A minibinder for a MarR family regulator from Rothia

The starting design was a 66-residue minibinder that rested two helices and the nearby loops against its target, a MarR family transcriptional regulator from Rothia.

Target sequence: MSVSKFANPGADSPGFVLWKLTQRWQRAVADALEPLGVTQTQFVILACAYWLTQKTESVQQIDIAKAAGMDAQMVSDVLRRLEKSELVQRVSNPTDGRSKNVLLTDAGQDIAIRAIPAVEQVDAQFFGTMRSTTLADLRAALER

Starting binder sequence: DDEDELTPEEQIEWMRLFLELLSEGGPRRFIERYGFDPENPFFNPDNMSLGSMLMAAKIALRKMRS

Co-folded model of the target and the binder:
């Protein structure tokens, strides 16, 4: 349907268009992750954990926080939820209770391997057809 | 789901942070300012996707609220 040809999206302010874009993108990511049983924040932490486990034998909660750019307490809270969902395991260091190792379970690794491309596909679907002039216009508005 | 909900005020700030990322040199300044690992392929400042920018902006917003 070419309704957009007769609708005037140019009459919408750039702020309203951006707001709608972020809402629709957020919904699409949530929809892509729903069959996998994880939220967007859980996905980011799981994906960062997966990436780190491909690079090093020992991954700690603080490593995940640094990778994800997240506050350590937030990461701890999300990891507790992921542990409850049996996607990760946390192993306390007997000599340092704040230094917890994080292991992906088989289920957690399977979810990460499936979730990463699912989210990348949403990104491609939303932005892969965006014209470079549209992005340049948004950038120009910010720099004025 | 609770961790992903934003108030109207937070949605405005989320958009502002996303727009900061879109500015020239924005991704590298953002990663340094908000403490993201530049080696993480999801937040690579030399090739950050728009989806990754939206995610990074939301993460930074949450960090400012803690």
């Amino acid at each position: 349907m070419s309704v957009s040809k007769f609708a005037n999206p140019g009459a919408d302010s750039p702020g309203f268009v951006l707001w709608k874009l972020t809402q629709r993108w957020q919904r699409a990511v949530a929809d892509a992750l729903e069959p996998l049983g994880v939220t967007q924040t859980q996905f980011v932490i799981l994906a960062c954990a997966y990436w780190l486990t491909q690079k090093t034998e020992s991954v700690q909660q603080i490593d995940i926080a640094k990778a994800a750019g997240m506050d350590a307490q937030m990461v701890s809270d999300v990891l507790r939820r992921l542990e409850k969902s049996e996607l990760v395991q946390r192993v306390s260091n007997p000599t340092d209770g704040r230094s917890k190792n994080v292991l992906l379970t088989d289920a957690g690794q399977d979810i990460a391997i499936r979730a990463i491309p699912a989210v990348e596909q949403v990104d491609a679907q939303f932005f892969g057809t965006m014209r470079s002039t549209t992005l340049a216009d948004l950038r120009a508005a910010l720099e004025r | 789901d609770d961790e992903d909900e934003l108030t109207p005020e937070e949605q405005i700030e989320w958009m502002r942070l996303f727009l900061e990322l879109l500015s020239e040199g924005g991704p590298r300044r953002f990663i340094e300012r908000y403490g993201f690992d530049p080696e993480n392929p999801f937040f690579n400042p030399d090739n950050m996707s728009l989806g990754s920018m939206l995610m990074a902006a939301k993460i930074a917003l949450r960090k400012m609220r803690s």

The binder's first helix laid hydrophobic side chains along target L18, W19, T22 and W25, and its third helix reached from target F127 to M74. A loop between them met target W51 and A68, while the acidic N-terminal tail lay by target T41 and R81. Nothing here was measured: the structures were computed, and each change in binding reflects how a structure prediction model scored that variant's interface. Each design was built on the best one so far, the incumbent, and compared with it.

The first design combined E3Q and F43M. Binder E3 had touched target T41 and formed a salt bridge with R81, while binder F43 had rested on target V44 and A68. The pair scored far below the start, and the model could not place it reliably. Losing either the charge or the ring may have been responsible.

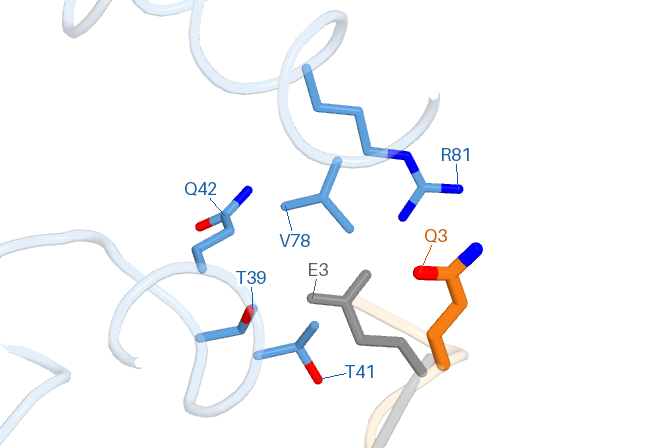
E3Q near target T41, V78 and R81, with the old side chain in gray, the new one in orange and target residues in blue. Only one of the repeated predictions is pictured each time, with dashes for its possible hydrogen bonds; some don't hold up in repeat predictions, and the text doesn't count them.

Next came W14H with E39W. Binder W14 had lain across target T22, W25 and Q26, whereas E39 had only grazed target W51. This was a poorer predicted binder. The histidine hardly reached target W25 and Q26, and the new tryptophan still only brushed W51, suggesting that packing was given up with little in return.

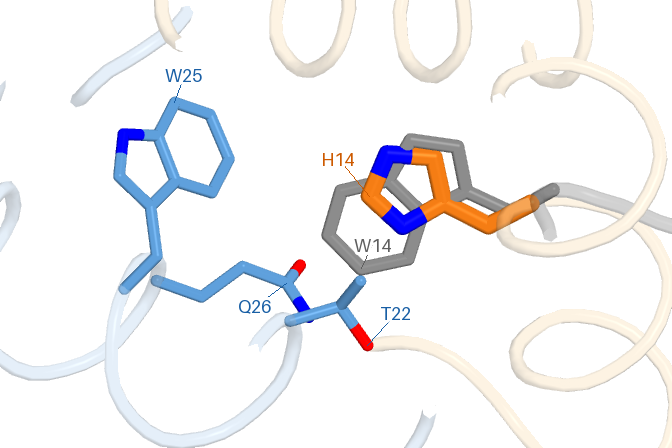
W14H beside target T22, W25 and Q26.

L19F enlarged a first-helix leucine that had touched target L18 and L142. The design was inferior by the score. Phenylalanine kept both partners, but binder L22 lost target L135, so the ring may have disturbed the packing next door.

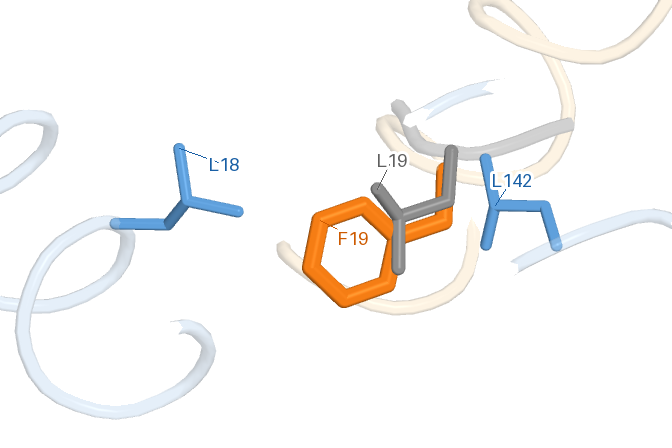
L19F with target L18 and L142.

E3D and N40M followed. Binder E3 had paired with target R81, and N40, in the central loop, had touched target W51 and hydrogen-bonded to the backbone of A67. This design scored above the start and became the incumbent. M40 lay against target C48 and W51, while D3 held no stable contact. A flexible, nonpolar methionine plausibly suited that hydrophobic patch, although neither substitution was tested alone.

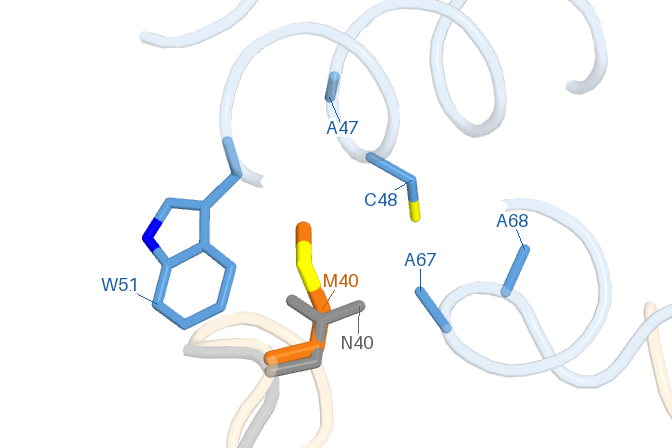
N40M among target C48, W51 and A67.

L19F was then tried on this new background, where the leucine had touched only target L142. It scored below the incumbent. The ring reached target L18 as well, but binder M15 lost its own contact there, as though the two side chains were competing for one surface.

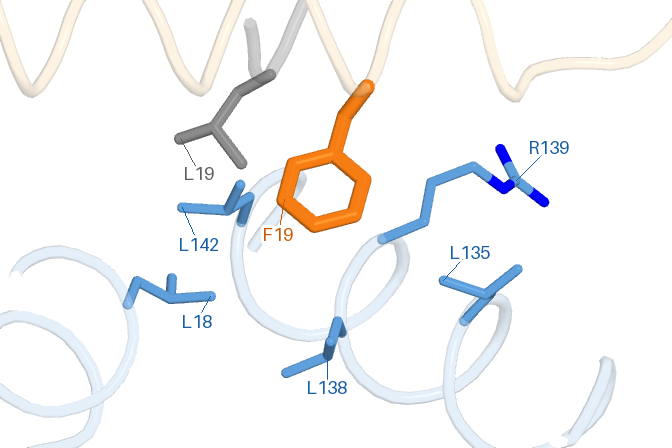
L19F near target L18, L135 and L142.

D4L replaced a tail aspartate that had no lasting target contact in the incumbent. The result was a better predicted binder, and the substitution was kept. L4 leaned on target T41 and hydrogen-bonded to it through its own backbone, while binder D2 gained hydrogen bonds to target Q40 and T41. The leucine probably helped seat the tail, allowing its neighbor to engage too.

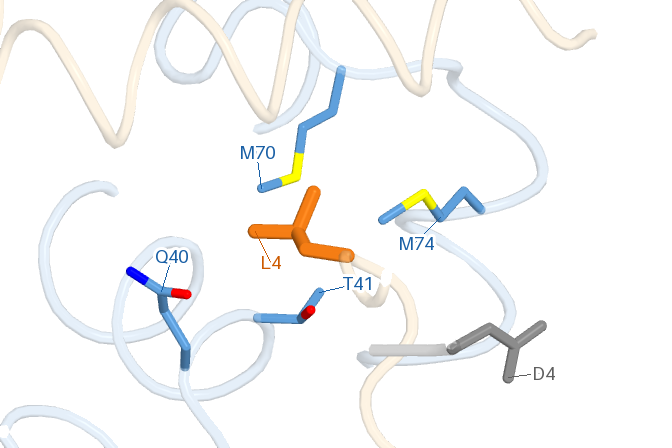
D4L by target Q40 and T41, with the old binder laid onto the new pose.

The next design paired S49N with M55H. Binder S49 had hydrogen-bonded to target D123, and M55, in the third helix, had contacted target V44. It was far inferior by the score, with no dependable bound structure. Asparagine may have fitted the serine's hydrogen bond poorly, or histidine may have been too polar beside the valine.

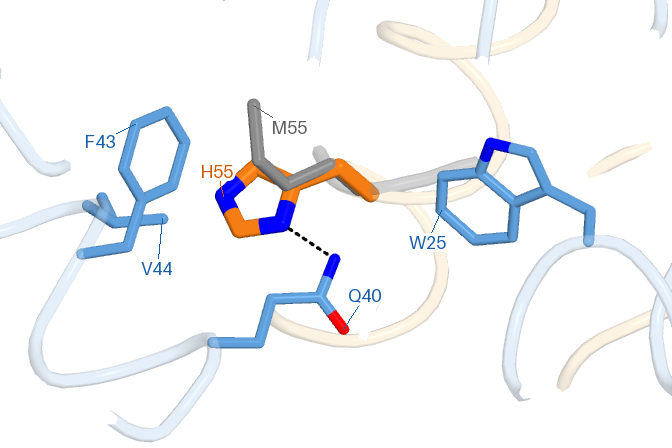
M55H among target W25, Q40, F43 and V44.

D3E and M15F came together. By now binder D3 touched target T41 and M74 and formed a salt bridge with R81, while M15 lay on target L18, W19 and T22. The design was superior by the score, and both substitutions were carried forward with N40M and D4L. The restored glutamate kept the aspartate's contacts and added target V78, and F15 retained the methionine's partners. Longer reach in the tail or a broader nonpolar face on the helix could explain the gain.

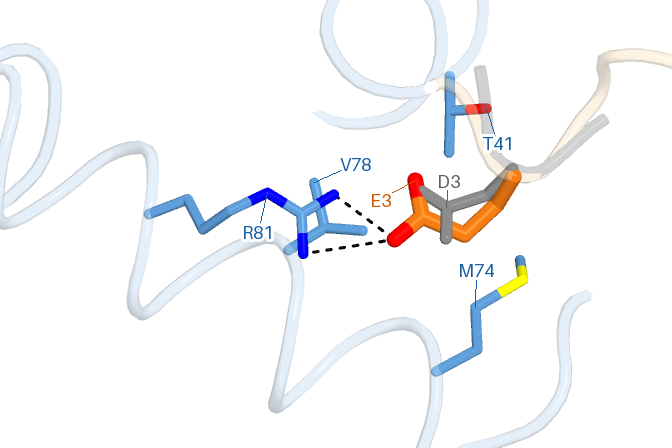
D3E beside target T41, M74, V78 and R81.

F42D changed a central-loop residue that had nestled against target F43 and W51. It gave a far poorer predicted binder, whose placement was uncertain. A small charged group was probably a bad match for two aromatic neighbors, offering little packing surface and being costly to shield from water.

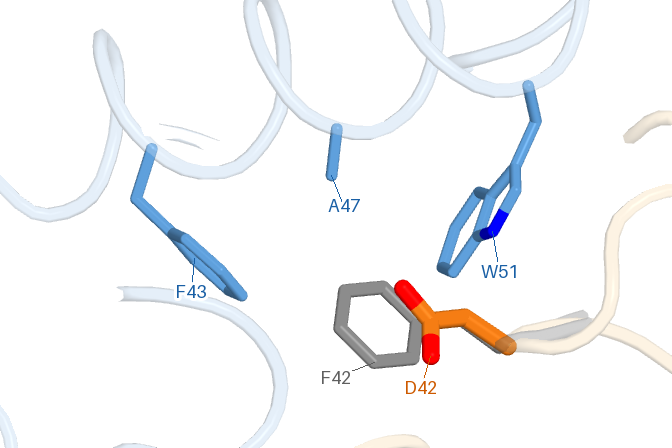
F42D near target F43, A47 and W51, laid onto the earlier design's pose.

In the same loop, F36H was joined by D37Y. Binder F36 had covered target A68 and G69, and D37 had shared a backbone hydrogen bond with target A67. The design scored far below the incumbent. Neither new residue held a steady contact, and binder M40 lost target W51 and L52, which suggested that this stretch of loop had lifted away.

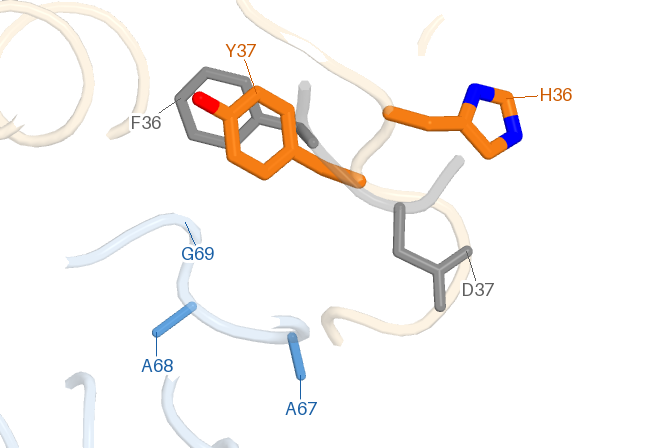
F36H and D37Y by target A67, A68 and G69, with the old binder laid onto the new pose.

F18M and L22F altered the first helix. Binder F18 had touched target L18 and T22, and the backbone of binder L22 had hydrogen-bonded to target R139. By the score, this design was far inferior. M18 kept only target L18, and F22 met target L18 and L138 without the hydrogen bond. Binder E3 also lost target T41 and M74, so repacking the helix may have shifted the whole binder.

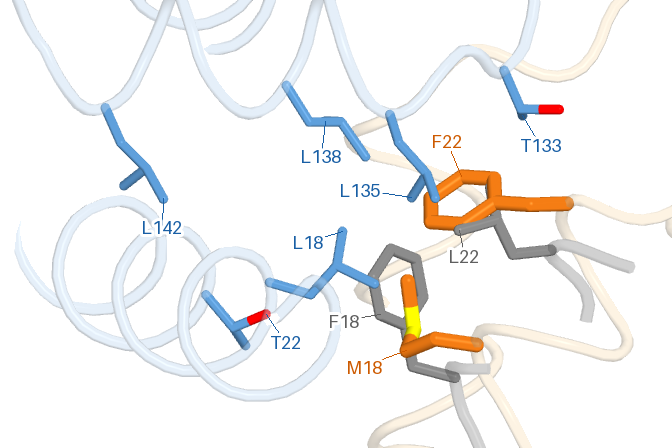
F18M and L22F near target L18, T22 and L138.

Then came D2G with F15W. Binder D2 had touched target T39 and hydrogen-bonded to Q40 and T41, while F15 had covered target L18, W19 and T22. This was a much poorer predicted binder. Tryptophan stayed on target L18 and W19 and hydrogen-bonded to T22, but glycine scarcely reached T41, and binder E3 lost contacts too. A loosened tail seemed the likelier cause, though the larger ring could have contributed.

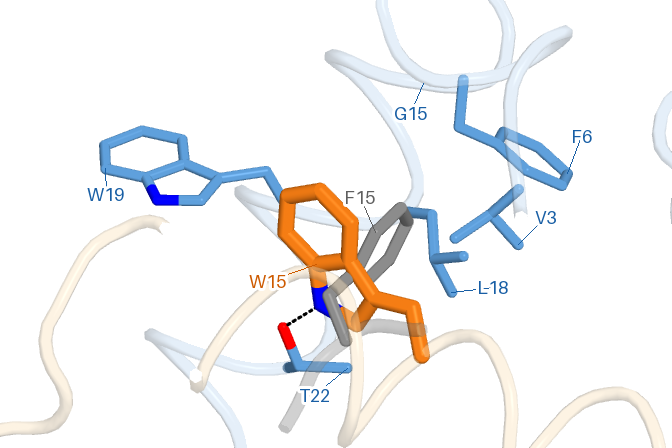
F15W among target G15, L18, W19 and T22.

E3Q was next combined with Q11I. Binder E3 had contacted target T41, M74, V78 and R81, and Q11 had hydrogen-bonded to target Q23. The pair scored far below the incumbent and yielded no trustworthy pose. Glutamine cannot form a salt bridge, nor isoleucine a side-chain hydrogen bond, and either loss might have mattered.

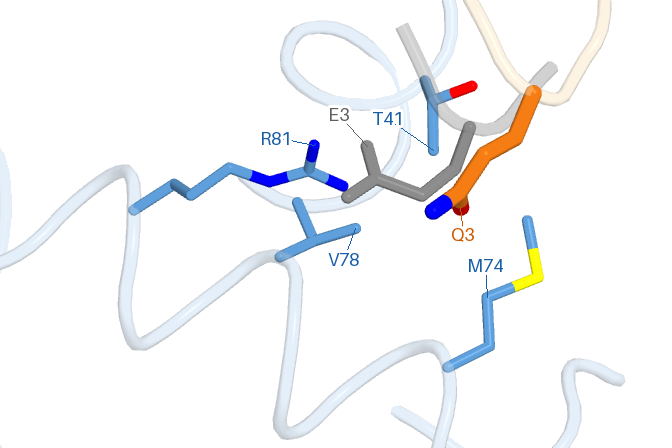
E3Q beside target T41, M74, V78 and R81.

Another design carried E3L and L54V, replacing the glutamate paired with target R81 and a third-helix leucine that had sat against target T22, W25 and F127. It proved far inferior by the score, and its contacts could not be read with confidence. Removing the charge was one possible cause; another was valine, which is shorter than leucine and less at home in a helix.

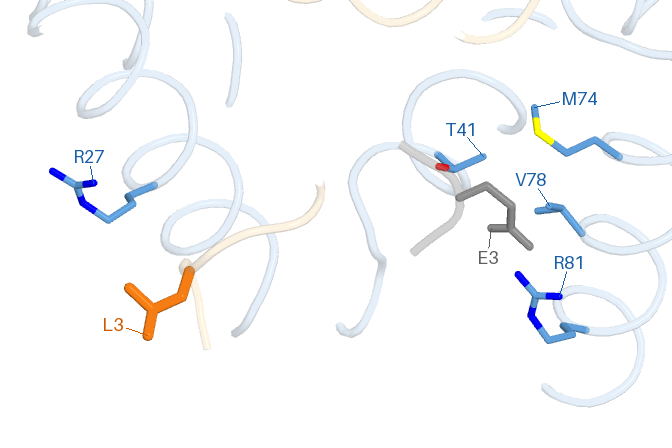
E3L near target T41, V78 and R81, laid onto the earlier design's pose.

G51V added a side chain near the start of the third helix, where the glycine backbone had hydrogen-bonded to target D123. This design scored far below the incumbent. No convincing complex emerged, probably because such a close backbone approach left no room for a branched side chain.

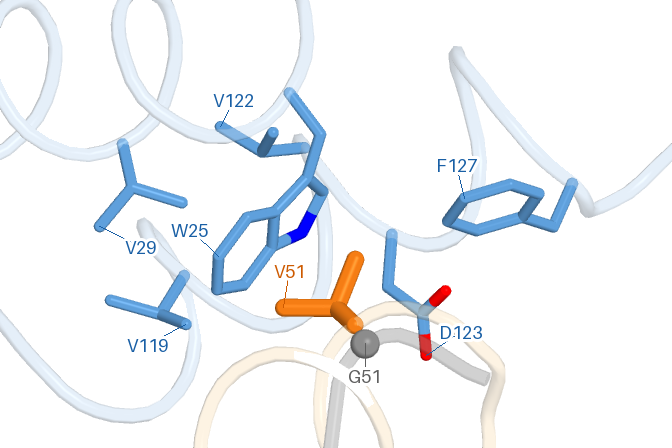
G51V near target W25, D123 and F127, laid onto the earlier design's pose.

W14L exchanged the first-helix tryptophan that had spanned target T22, W25 and Q26. The outcome was a far poorer predicted binder with no reliable placement. Together with the earlier histidine variant, it suggested that this site needed the broad indole ring, and that being nonpolar or aromatic was not enough.

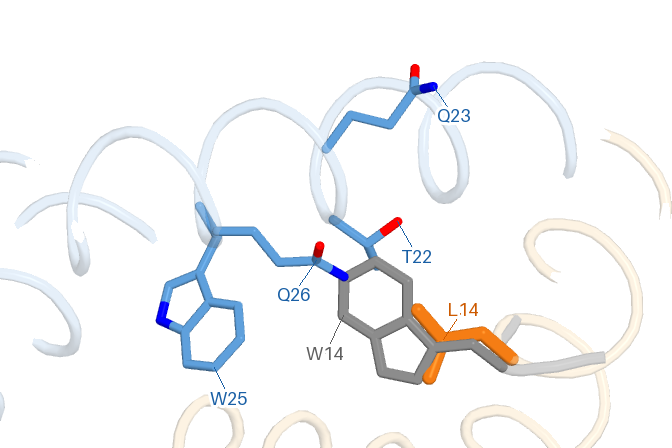
W14L beside target T22, Q23, W25 and Q26.

D2K and F42Y were made together. Binder D2 had engaged target T39, Q40 and T41, and F42 had touched target F43 and W51. The design was much inferior by the score. Lysine sat near the likewise positive target R81, and binder E3 and L4 lost their backbone bonds to target T41. Tyrosine kept target F43 but traded W51 for V119. Charge repulsion was a plausible cause, though the altered loop packing could not be excluded.

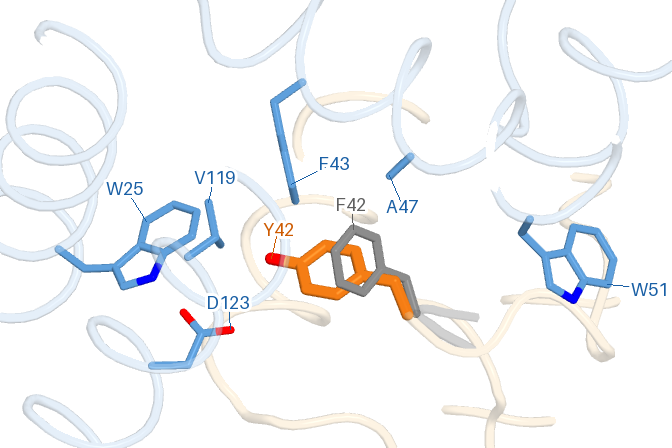
F42Y among target F43, W51 and V119.

I12Y was paired with L54E. Binder I12 had only skimmed target W19, while L54 had fitted against target T22, W25 and F127. This design scored far below the incumbent, and the model found no clear binding arrangement. A charge in that largely nonpolar site was the likelier problem, although the tyrosine's effect was not isolated.

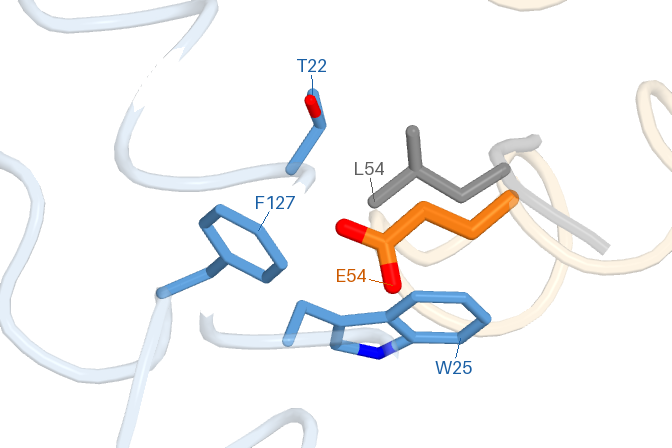
L54E near target T22, W25 and F127, laid onto the earlier design's pose.

The best design overall was therefore the one produced by D3E and M15F. With position 3 back at glutamate, it differed from the start by D4L, M15F and N40M. It was a far better predicted binder than the starting design, and its interface was modelled with confidence.

Final binder sequence: DDELELTPEEQIEWFRLFLELLSEGGPRRFIERYGFDPEMPFFNPDNMSLGSMLMAAKIALRKMRS

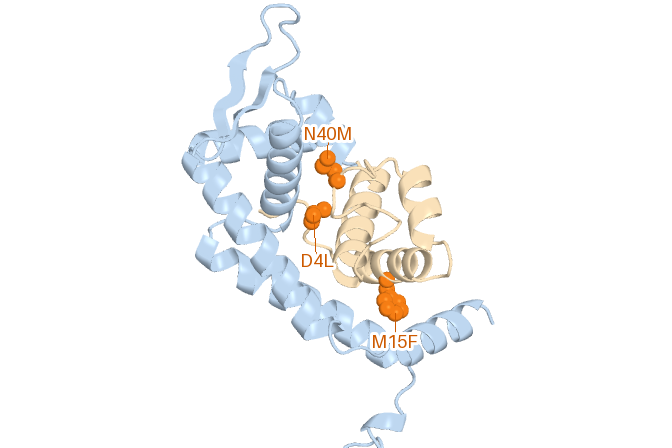
The final complex, with the target in pale blue, the binder in pale orange and side chains that differ from the start as orange spheres.

Against this target, the predictions favored a tail that was both acidic and able to pack: aspartate at binder position 2 for target Q40 and T41, glutamate at 3 for target R81, and leucine at 4. On the first helix they favored tryptophan at 14 and phenylalanines at 15 and 18, covering the target surface from L18 to Q26, with leucine at binder position 19. The central loop fared best with phenylalanines at 36, 42 and 43 and methionine at 40, facing target F43, W51 and A68. Around the third helix, small residues at 49 and 51 suited target D123, while leucine at 54 and methionine at 55 suited the surface around target W25.

Single substitutions argued most directly against shrinking binder position 14, enlarging 19 or 51, and placing an acid at 42. Less certainly, since the evidence came from paired substitutions, the predictions also disfavored removing the negative charge at 2 or 3 and putting polar side chains at 36, 54 or 55.